A tyrosine on a helix is the landmark of this site, which also takes in a strand and neighboring loops. The target is a transporter from Flexistipes, possibly just one domain of it, and the binder is a nanobody. Every structure and binding outcome here comes from computation, not experiment.

The target sequence: MPGEKSLEKLLRFMNPSLGENEFIFCSLSGSGLSEYSYLSPEAAVLEEEGISLVISKNKADEHNLKYDTVFKKITLNVHSGLDAVGLTAIVSGKLYKENIPANMTAGFFHDHIFVPAQRAEEAMEALSKIKSEDL

The starting nanobody: QVQLQESGGGLVQPGGSLRLSCAASGFTFSDYLLRWYRQAPGEEREFVAFIAPIGDYTNYADSVKGRFTISRDNGKNTLYLQMNSLKPEDTAVYFCVAESINEPESWGQGTQVTVSS

A model of the two together, with the target as the first chain:
């Protein structure tokens, strides 16, 4: 079972970092992602109901798009492949125990976590306290 | 409650022009993304044009680029489509469509445009 010790290394070196920018999540209709390039989306997912976008709050305000909840992005700086599965489970489990909403987004190199902006420092503190017992 | 009412359709000869209007009420118009769609008999609805809430960005279907111009007047709560150099292929019911983030699209009832000699 080599994954457990590898996961301990991933947790030790994940180095969560909190970005300064604020983001909103929205769903918009349309014929394709290119329609929304002017919003410079941070992330996009095609869904049956439409195109889900993560947009900076500044861009949303600039273009008069209304939103409810504002999020901040936490990046896990470790590069991971197979171990990302175990890392995702531990990270989301820790935030769940603290009752912090989390939206996980996998990048090619890093995992990213969007949390409510008002809970961002609390989320960072929770992640800093992940221990080997949480495995 | 979103209300959209299109007008300005009619019969026009090829090469002619029409200006469609869409009067909006029941919402804060300047917060909405706006589109025109069209539907020919027996066809699926087709995207025509898009305009962002403050009017700074527009996009068009390739079939209408250079001939159609979308615009909005946020002071009058009205969306427009100026249609020039009309072709028989442009014959369709034209729909005004309004969308706010995280809400379903709202559709007008449509206005008929017929291009024939």
């Amino acid at each position: 079972m080599p994954g457990e010790k590898s996961l301990e290394k991933l947790l030790r070196f994940m180095n969560p970092s909190l970005g300064e920018n604020e983001f909103i999540f929205c769903s918009l209709s349309g014929s394709g992602l290119s329609e929304y390039s002017y919003l410079s989306p941070e992330a996009a997912v095609l869904e049956e109901e439409g195109i889900s976008l993560v947009i900076s709050k500044n861009k949303a305000d600039e273009h008069n798009l209304k939103y409810d909840t504002v999020f901040k992005k936490i990046t896990l700086n470790v590069h991971s492949g197979l171990d990302a599965v175990g890392l995702t489970a531990i990270v989301s489990g820790k935030l769940y125990k603290e009752n912090i909403p989390a939206n996980m987004t996998a990048g090619f190199f890093h995992d990213h976590i969007f949390v409510p902006a008002q809970r961002a420092e609390e989320a960072m503190e929770a992640l800093s306290k992940i221990k080997s017992e949480d495995l | 409650q979103v209300q959209l009412q299109e007008s300005g359709g009619g019969l026009v000869q090829p090469g002619g022009s029409l200006r469609l209007s869409c009067a909006a009420s029941g919402f804060t118009f300047s917060d909405y993304l706006l589109r025109w769609y069209r539907q020919a008999p027996g066809e699926e609805r087709e995207f025509v044009a898009f305009i962002a809430p403050i009017g700074d960005y527009t996009n068009y279907a390739d079939s209408v680029k250079g001939r159609f111009t979308i615009s909005r007047d946020n002071g009058k709560n009205t969306l427009y489509l100026q249609m020039n150099s009309l072709k028989p292929e442009d014959t369709a019911v034209y729909f005004c469509v309004a969308e706010s983030i995280n809400e379903p699209e709202s559709w007008g009832q449509g206005t008929q445009v017929t291009v024939s000699s």

Numbering runs sequentially along each chain, without an antibody scheme. Mutations are always in the binder, and each variant is built on the best design so far, called the reference. The first reference is the starting nanobody, which has no reliably modelled binding pose.

We begin with serine 30 to glycine in CDR1 and tyrosine 57 to glycine in CDR2. Neither original residue has assignable contacts. The variant is dropped, as it is predicted to bind worse. It still lacks a dependable pose, so contacts cannot explain the decline.

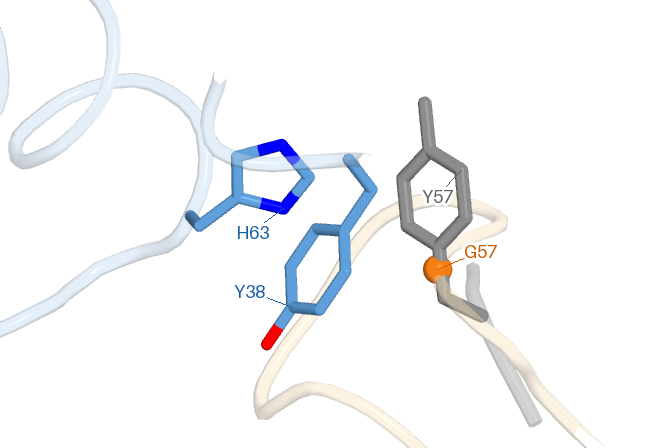
Tyrosine 57 to glycine near target Tyr38 and His63, with the old side chain gray, the new one orange and target residues blue. Each close-up shows one of several predicted models, with close polar atoms joined by dashes; the text counts only contacts that most of the models share.

Next is asparagine 102 to leucine in CDR3, again with no known contacts beforehand. Engineered into the reference, the mutation tightens predicted binding and is carried forward. A pose emerges in which Leu102 rests against target Lys66 and Tyr67. The lysine's hydrocarbon stem and the tyrosine's ring probably suit a nonpolar partner better than an amide.

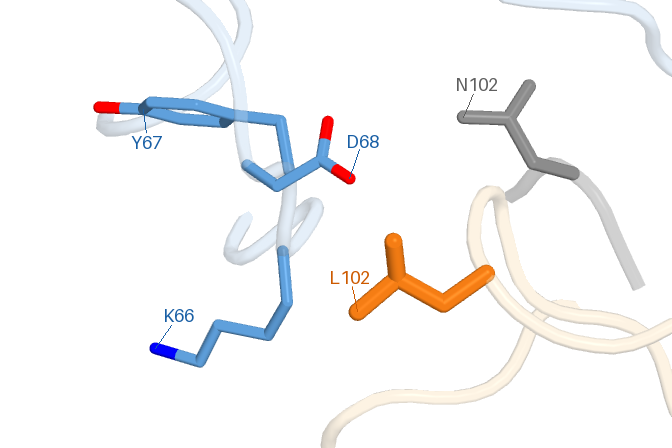
Asparagine 102 to leucine beside target Lys66, Tyr67 and Asp68, with the old binder overlaid on the new pose.

Now take phenylalanine 50 to leucine in CDR2 with serine 100 to lysine in CDR3. Phe50 lies against the landmark, target Tyr38, while Ser100 grazes target Leu28. This variant is predicted to associate far less readily than the reference and is set aside. The pose becomes uncertain. Losing an aromatic partner for Tyr38 could be responsible, as could placing a long, charged side chain near Leu28.

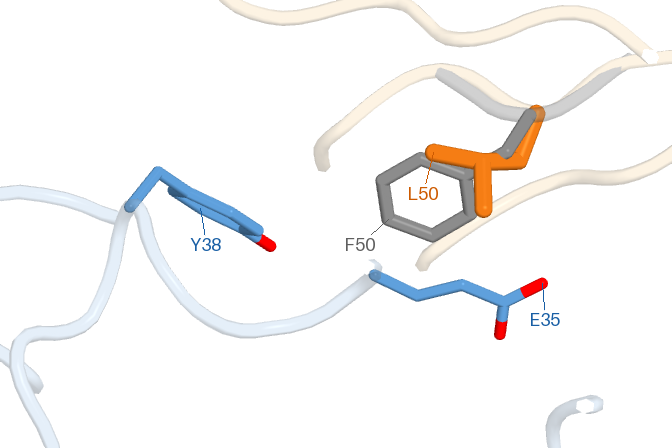
Phenylalanine 50 to leucine near target Glu35 and Tyr38, with the variant overlaid on the earlier pose.

Phenylalanine 50 to tyrosine comes paired with proline 53 to lysine, both in CDR2. The original residues contact target Tyr38 and Leu65, respectively. The variant is discarded, with much poorer predicted binding. No reliable pose remains. Both mutations bring polar groups to nonpolar contacts, which may be costly, but their effects cannot be separated.

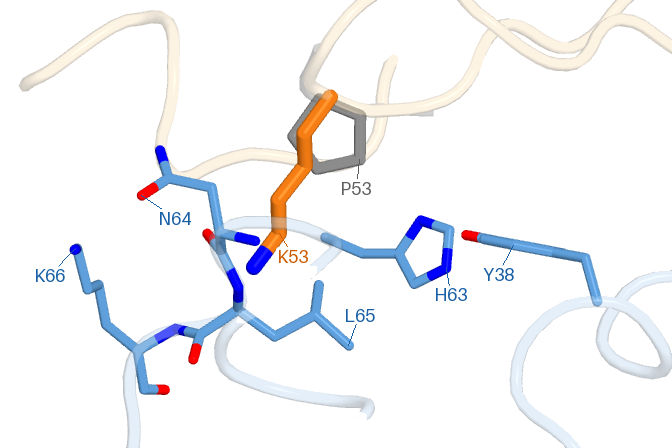
Proline 53 to lysine near target Tyr38, His63, Asn64, Leu65 and Lys66, with the variant overlaid on the earlier pose.

Consider arginine 35 to glutamine in CDR1 with leucine 102 to valine. Arg35 hydrogen-bonds to target Tyr36 and to both the backbone and side chain of Ser29, while Leu102 meets target Lys66 and Tyr67. Together the mutations sharply loosen predicted binding and are not kept. The model no longer places the binder with confidence. Both replacements are shorter, so either may fail to reach its partners.

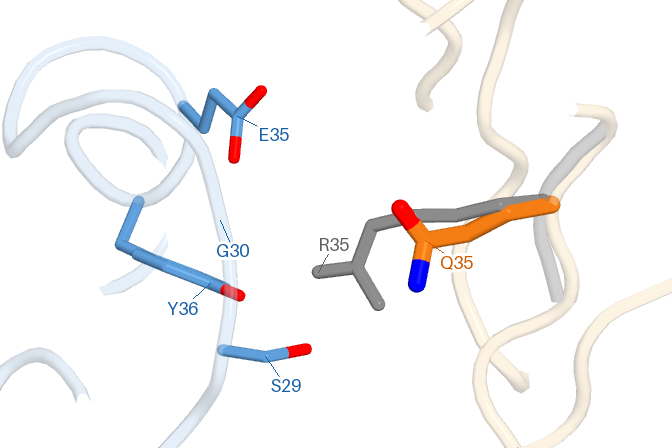
Arginine 35 to glutamine near target Ser29, Gly30, Glu35 and Tyr36, with the variant overlaid on the earlier pose.

Glutamate 105 to leucine changes a CDR3 residue that touches and hydrogen-bonds to target Ser29. The variant is expected to associate more readily and becomes the reference. Leu105 only brushes Ser29, but binder Arg35 now packs against that serine. A hydrogen bond need not be a net benefit: this one may not repay the cost of drawing a carboxylate out of water.

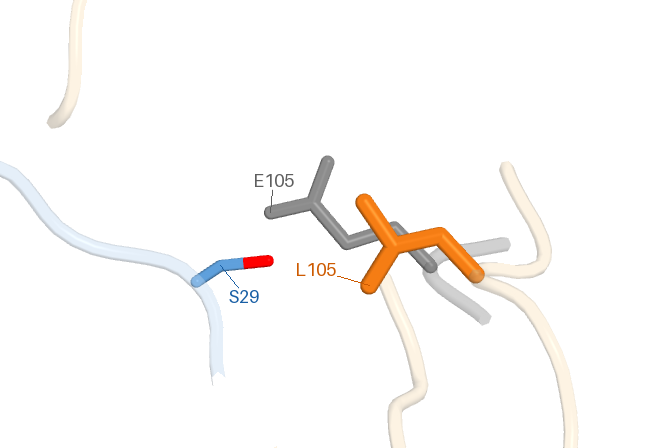
Glutamate 105 to leucine beside target Ser29.

The next variant combines serine 30 to aspartate with leucine 102 to asparagine. Ser30 hydrogen-bonds through its backbone to target Asn64, and Leu102 sits on target Lys66 and Tyr67. It is dropped, being predicted to bind far worse. Asp30 keeps the backbone bond, while Asn102 bonds instead to the backbone of target Ser27. Binder Asp31 gains a salt bridge to target Lys66, and Ile101 reaches target Leu28. However, Arg35 loses its packing and backbone bond to target Ser29, and binder Glu99 also loses a bond there. The new contacts apparently do not make up for the old.

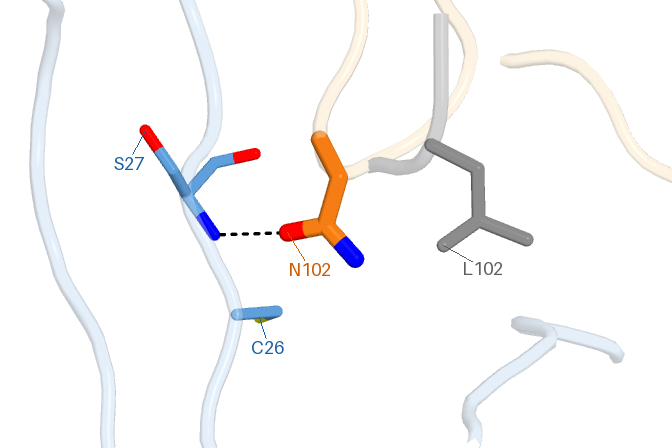
Leucine 102 to asparagine near target Cys26 and Ser27, with the old binder overlaid on the new pose.

Serine 30 to asparagine, on its own, revisits the residue whose backbone bonds to target Asn64. The mutation leaves predicted binding about the same, so the reference stands. Asn30 makes the same bond and adds nothing, as one might expect of a contact made by the main chain.

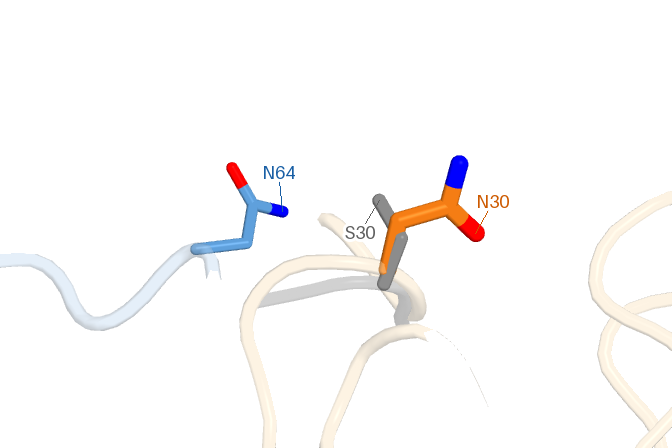
Serine 30 to asparagine beside target Asn64.

Now serine 30 to aspartate is joined by aspartate 31 to serine. Ser30 has its backbone bond to target Asn64, while Asp31 hydrogen-bonds to Asn64 and leans on target Lys66. The variant is predicted to associate more readily, and both mutations are carried forward. Asp30 keeps the backbone bond and adds a side-chain bond to Asn64, while Ser31 retains only the Lys66 contact. The carboxylate in effect moves back one position, perhaps to a better angle for Asn64, though the credit belongs to the pair.

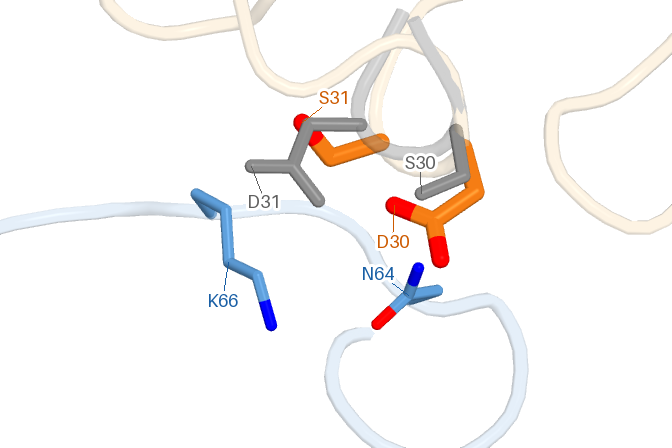
Serine 30 to aspartate and aspartate 31 to serine beside target Asn64 and Lys66.

Leucine 102 to asparagine is then tried alone. In this reference the leucine spans target Lys66, Tyr67 and Asp68. The variant is predicted to bind worse and is dropped. Asn102 turns to target Cys26 and the Ser27 backbone, while binder Ile101 leaves target Leu65 for Leu28, Lys66 and Tyr67. Binder Leu33 also loses Leu65, and Arg35 loses its bond to the Ser29 backbone. Leucine thus seems to hold CDR3 in an arrangement that supports contacts beyond its own.

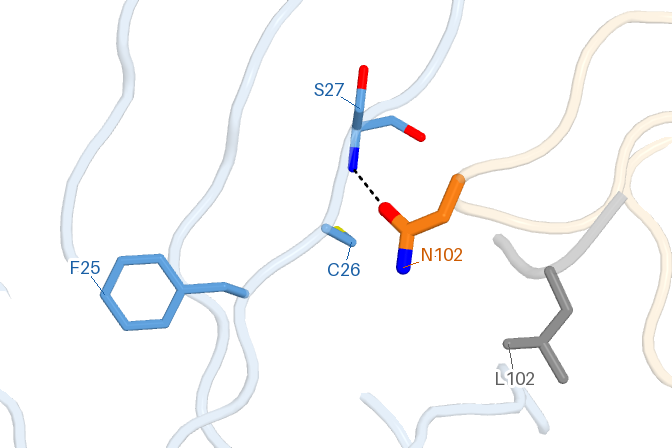
Leucine 102 to asparagine near target Phe25, Cys26 and Ser27, with the old binder overlaid on the new pose.

Leucine 33 to isoleucine in CDR1 comes with serine 100 to alanine. Leu33 bridges target Leu28 and Leu65, whereas Ser100 has no persistent contact. These mutations greatly weaken predicted binding and are left behind. Ile33 reaches only Leu28, Ala100 has no steady partner, and binder Leu102 loses target Lys66. Isoleucine's branching near the backbone may spoil the fit, although alanine could also disturb CDR3.

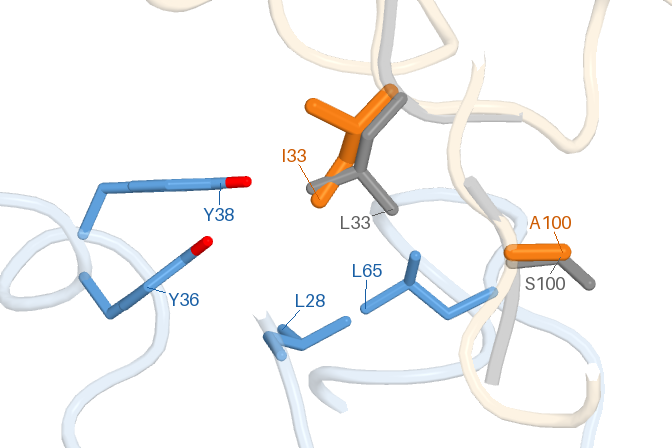
Leucine 33 to isoleucine and serine 100 to alanine, shown with target Leu28, Tyr36, Tyr38 and Leu65.

Leucine 102 to phenylalanine puts a ring in place of the side chain lying on target Lys66, Tyr67 and Asp68. The variant is predicted to associate far less readily, and the reference stays. Phe102 touches the same residues, so the contacts do not explain the loss. A larger, stiffer side chain may simply fit less well.

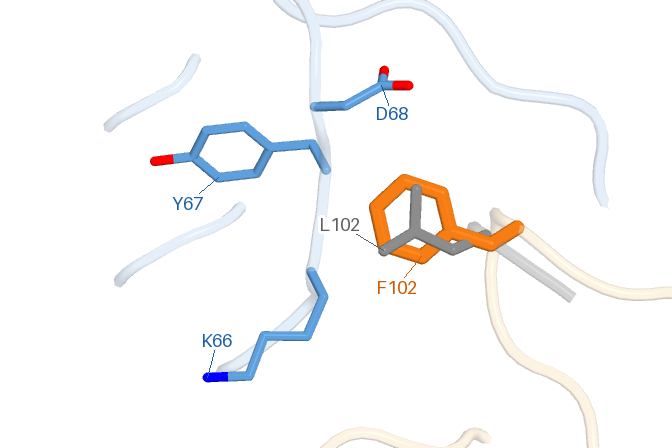
Leucine 102 to phenylalanine beside target Lys66, Tyr67 and Asp68.

Another pairing is phenylalanine 50 to leucine with leucine 102 to asparagine. The old residues contact target Tyr38 and the Lys66 to Asp68 stretch, respectively. This variant is dropped for worse predicted binding. Leu50 meets target Glu35 instead, and Asn102 again turns to Cys26 and Ser27. Binder Ser31 and Pro53 pick up target Asn64 and Tyr38, but Leu33 loses both target leucines and Arg35 loses its bond to the Ser29 backbone. Binder Asp56 also comes near the like charge of target Glu62. The interface appears to shift into a poorer arrangement.

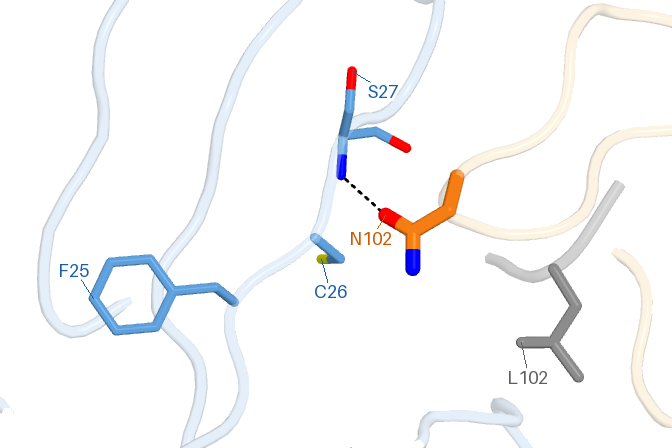
Leucine 102 to asparagine near target Phe25, Cys26 and Ser27, with the old binder overlaid on the new pose.

Proline 53 to alanine alters the CDR2 residue resting on target Leu65. Engineered into the reference, it tightens predicted binding and is kept. Ala53 only skims target His63 and Leu65, and binder Leu102 lets go of target Asp68. The contacts offer no clear explanation, but removing the proline ring may let CDR2 settle more comfortably.

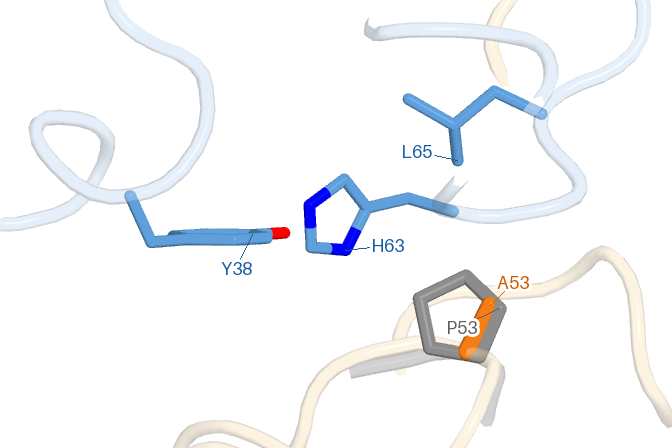
Proline 53 to alanine near target Tyr38, His63 and Leu65.

Phenylalanine 50 to valine changes only the residue that lies against target Tyr38. The variant is expected to associate much less readily and is set aside. It has no trustworthy pose. Valine is nonpolar too, but probably too short and too unlike a flat ring to partner the tyrosine.

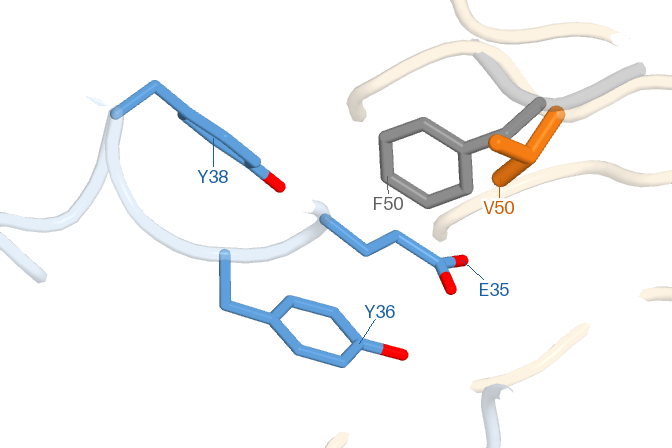
Phenylalanine 50 to valine near target Glu35, Tyr36 and Tyr38.

Phenylalanine 50 to leucine, alone this time, replaces the same ring on target Tyr38. The variant is dropped, with far worse predicted binding. Leu50 merely grazes target Glu35, binder Leu33 loses target Leu28, and Arg35 loses a hydrogen bond to target Ser29. The ring seems to help seat the neighboring CDR1 contacts as well.

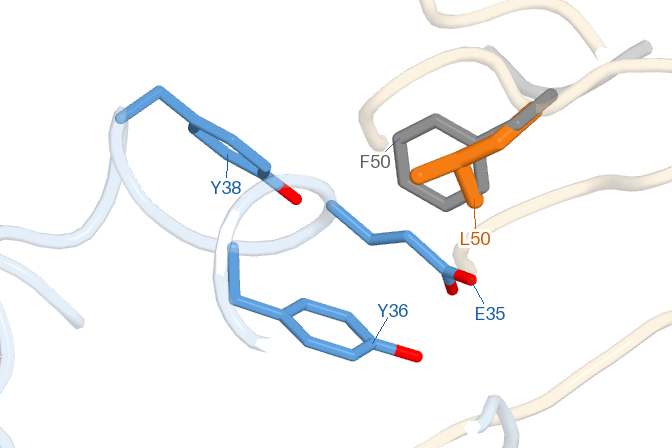
Phenylalanine 50 to leucine near target Glu35, Tyr36 and Tyr38.

The best design overall is therefore the variant that introduces Ala53, which also carries Asp30, Ser31, Leu102 and Leu105. It is predicted to bind far better than the start, although its modelled interface is only moderately certain.

Its sequence: QVQLQESGGGLVQPGGSLRLSCAASGFTFDSYLLRWYRQAPGEEREFVAFIAAIGDYTNYADSVKGRFTISRDNGKNTLYLQMNSLKPEDTAVYFCVAESILEPLSWGQGTQVTVSS

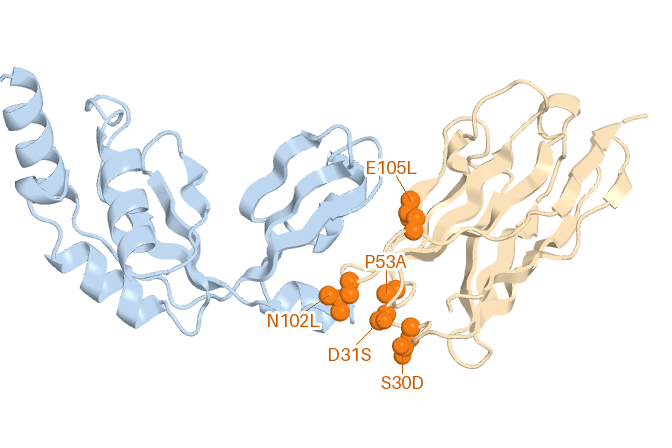
The final complex, with the target pale blue, the binder pale orange and the side chains that differ from the start as orange spheres.

What does this target want from a binder? The predictions favor phenylalanine at 50 against target Tyr38, joined there by binder Ala52 and Tyr57, and leucine at 102 against target Lys66 and Tyr67. Binder Leu33 covers target Leu28, and Ile101 covers Cys26 and Leu65. Polar contacts complete the interface: binder Arg35 and Glu99 bond to target Ser29, Arg35 also to Tyr36, Asp56 to His63, and Asp30 to Asn64. Of these supporting residues, Leu33, Arg35 and Tyr57 are changed only in pairs, and Ala52, Asp56, Glu99 and Ile101 not at all.

The predictions also favor aspartate at 30 together with serine at 31, alanine over proline at 53, and leucine over glutamate at 105. They argue against smaller aliphatic residues at 50, asparagine or phenylalanine at 102, and changes that pull Leu33 from target Leu28 or Arg35 from target Ser29.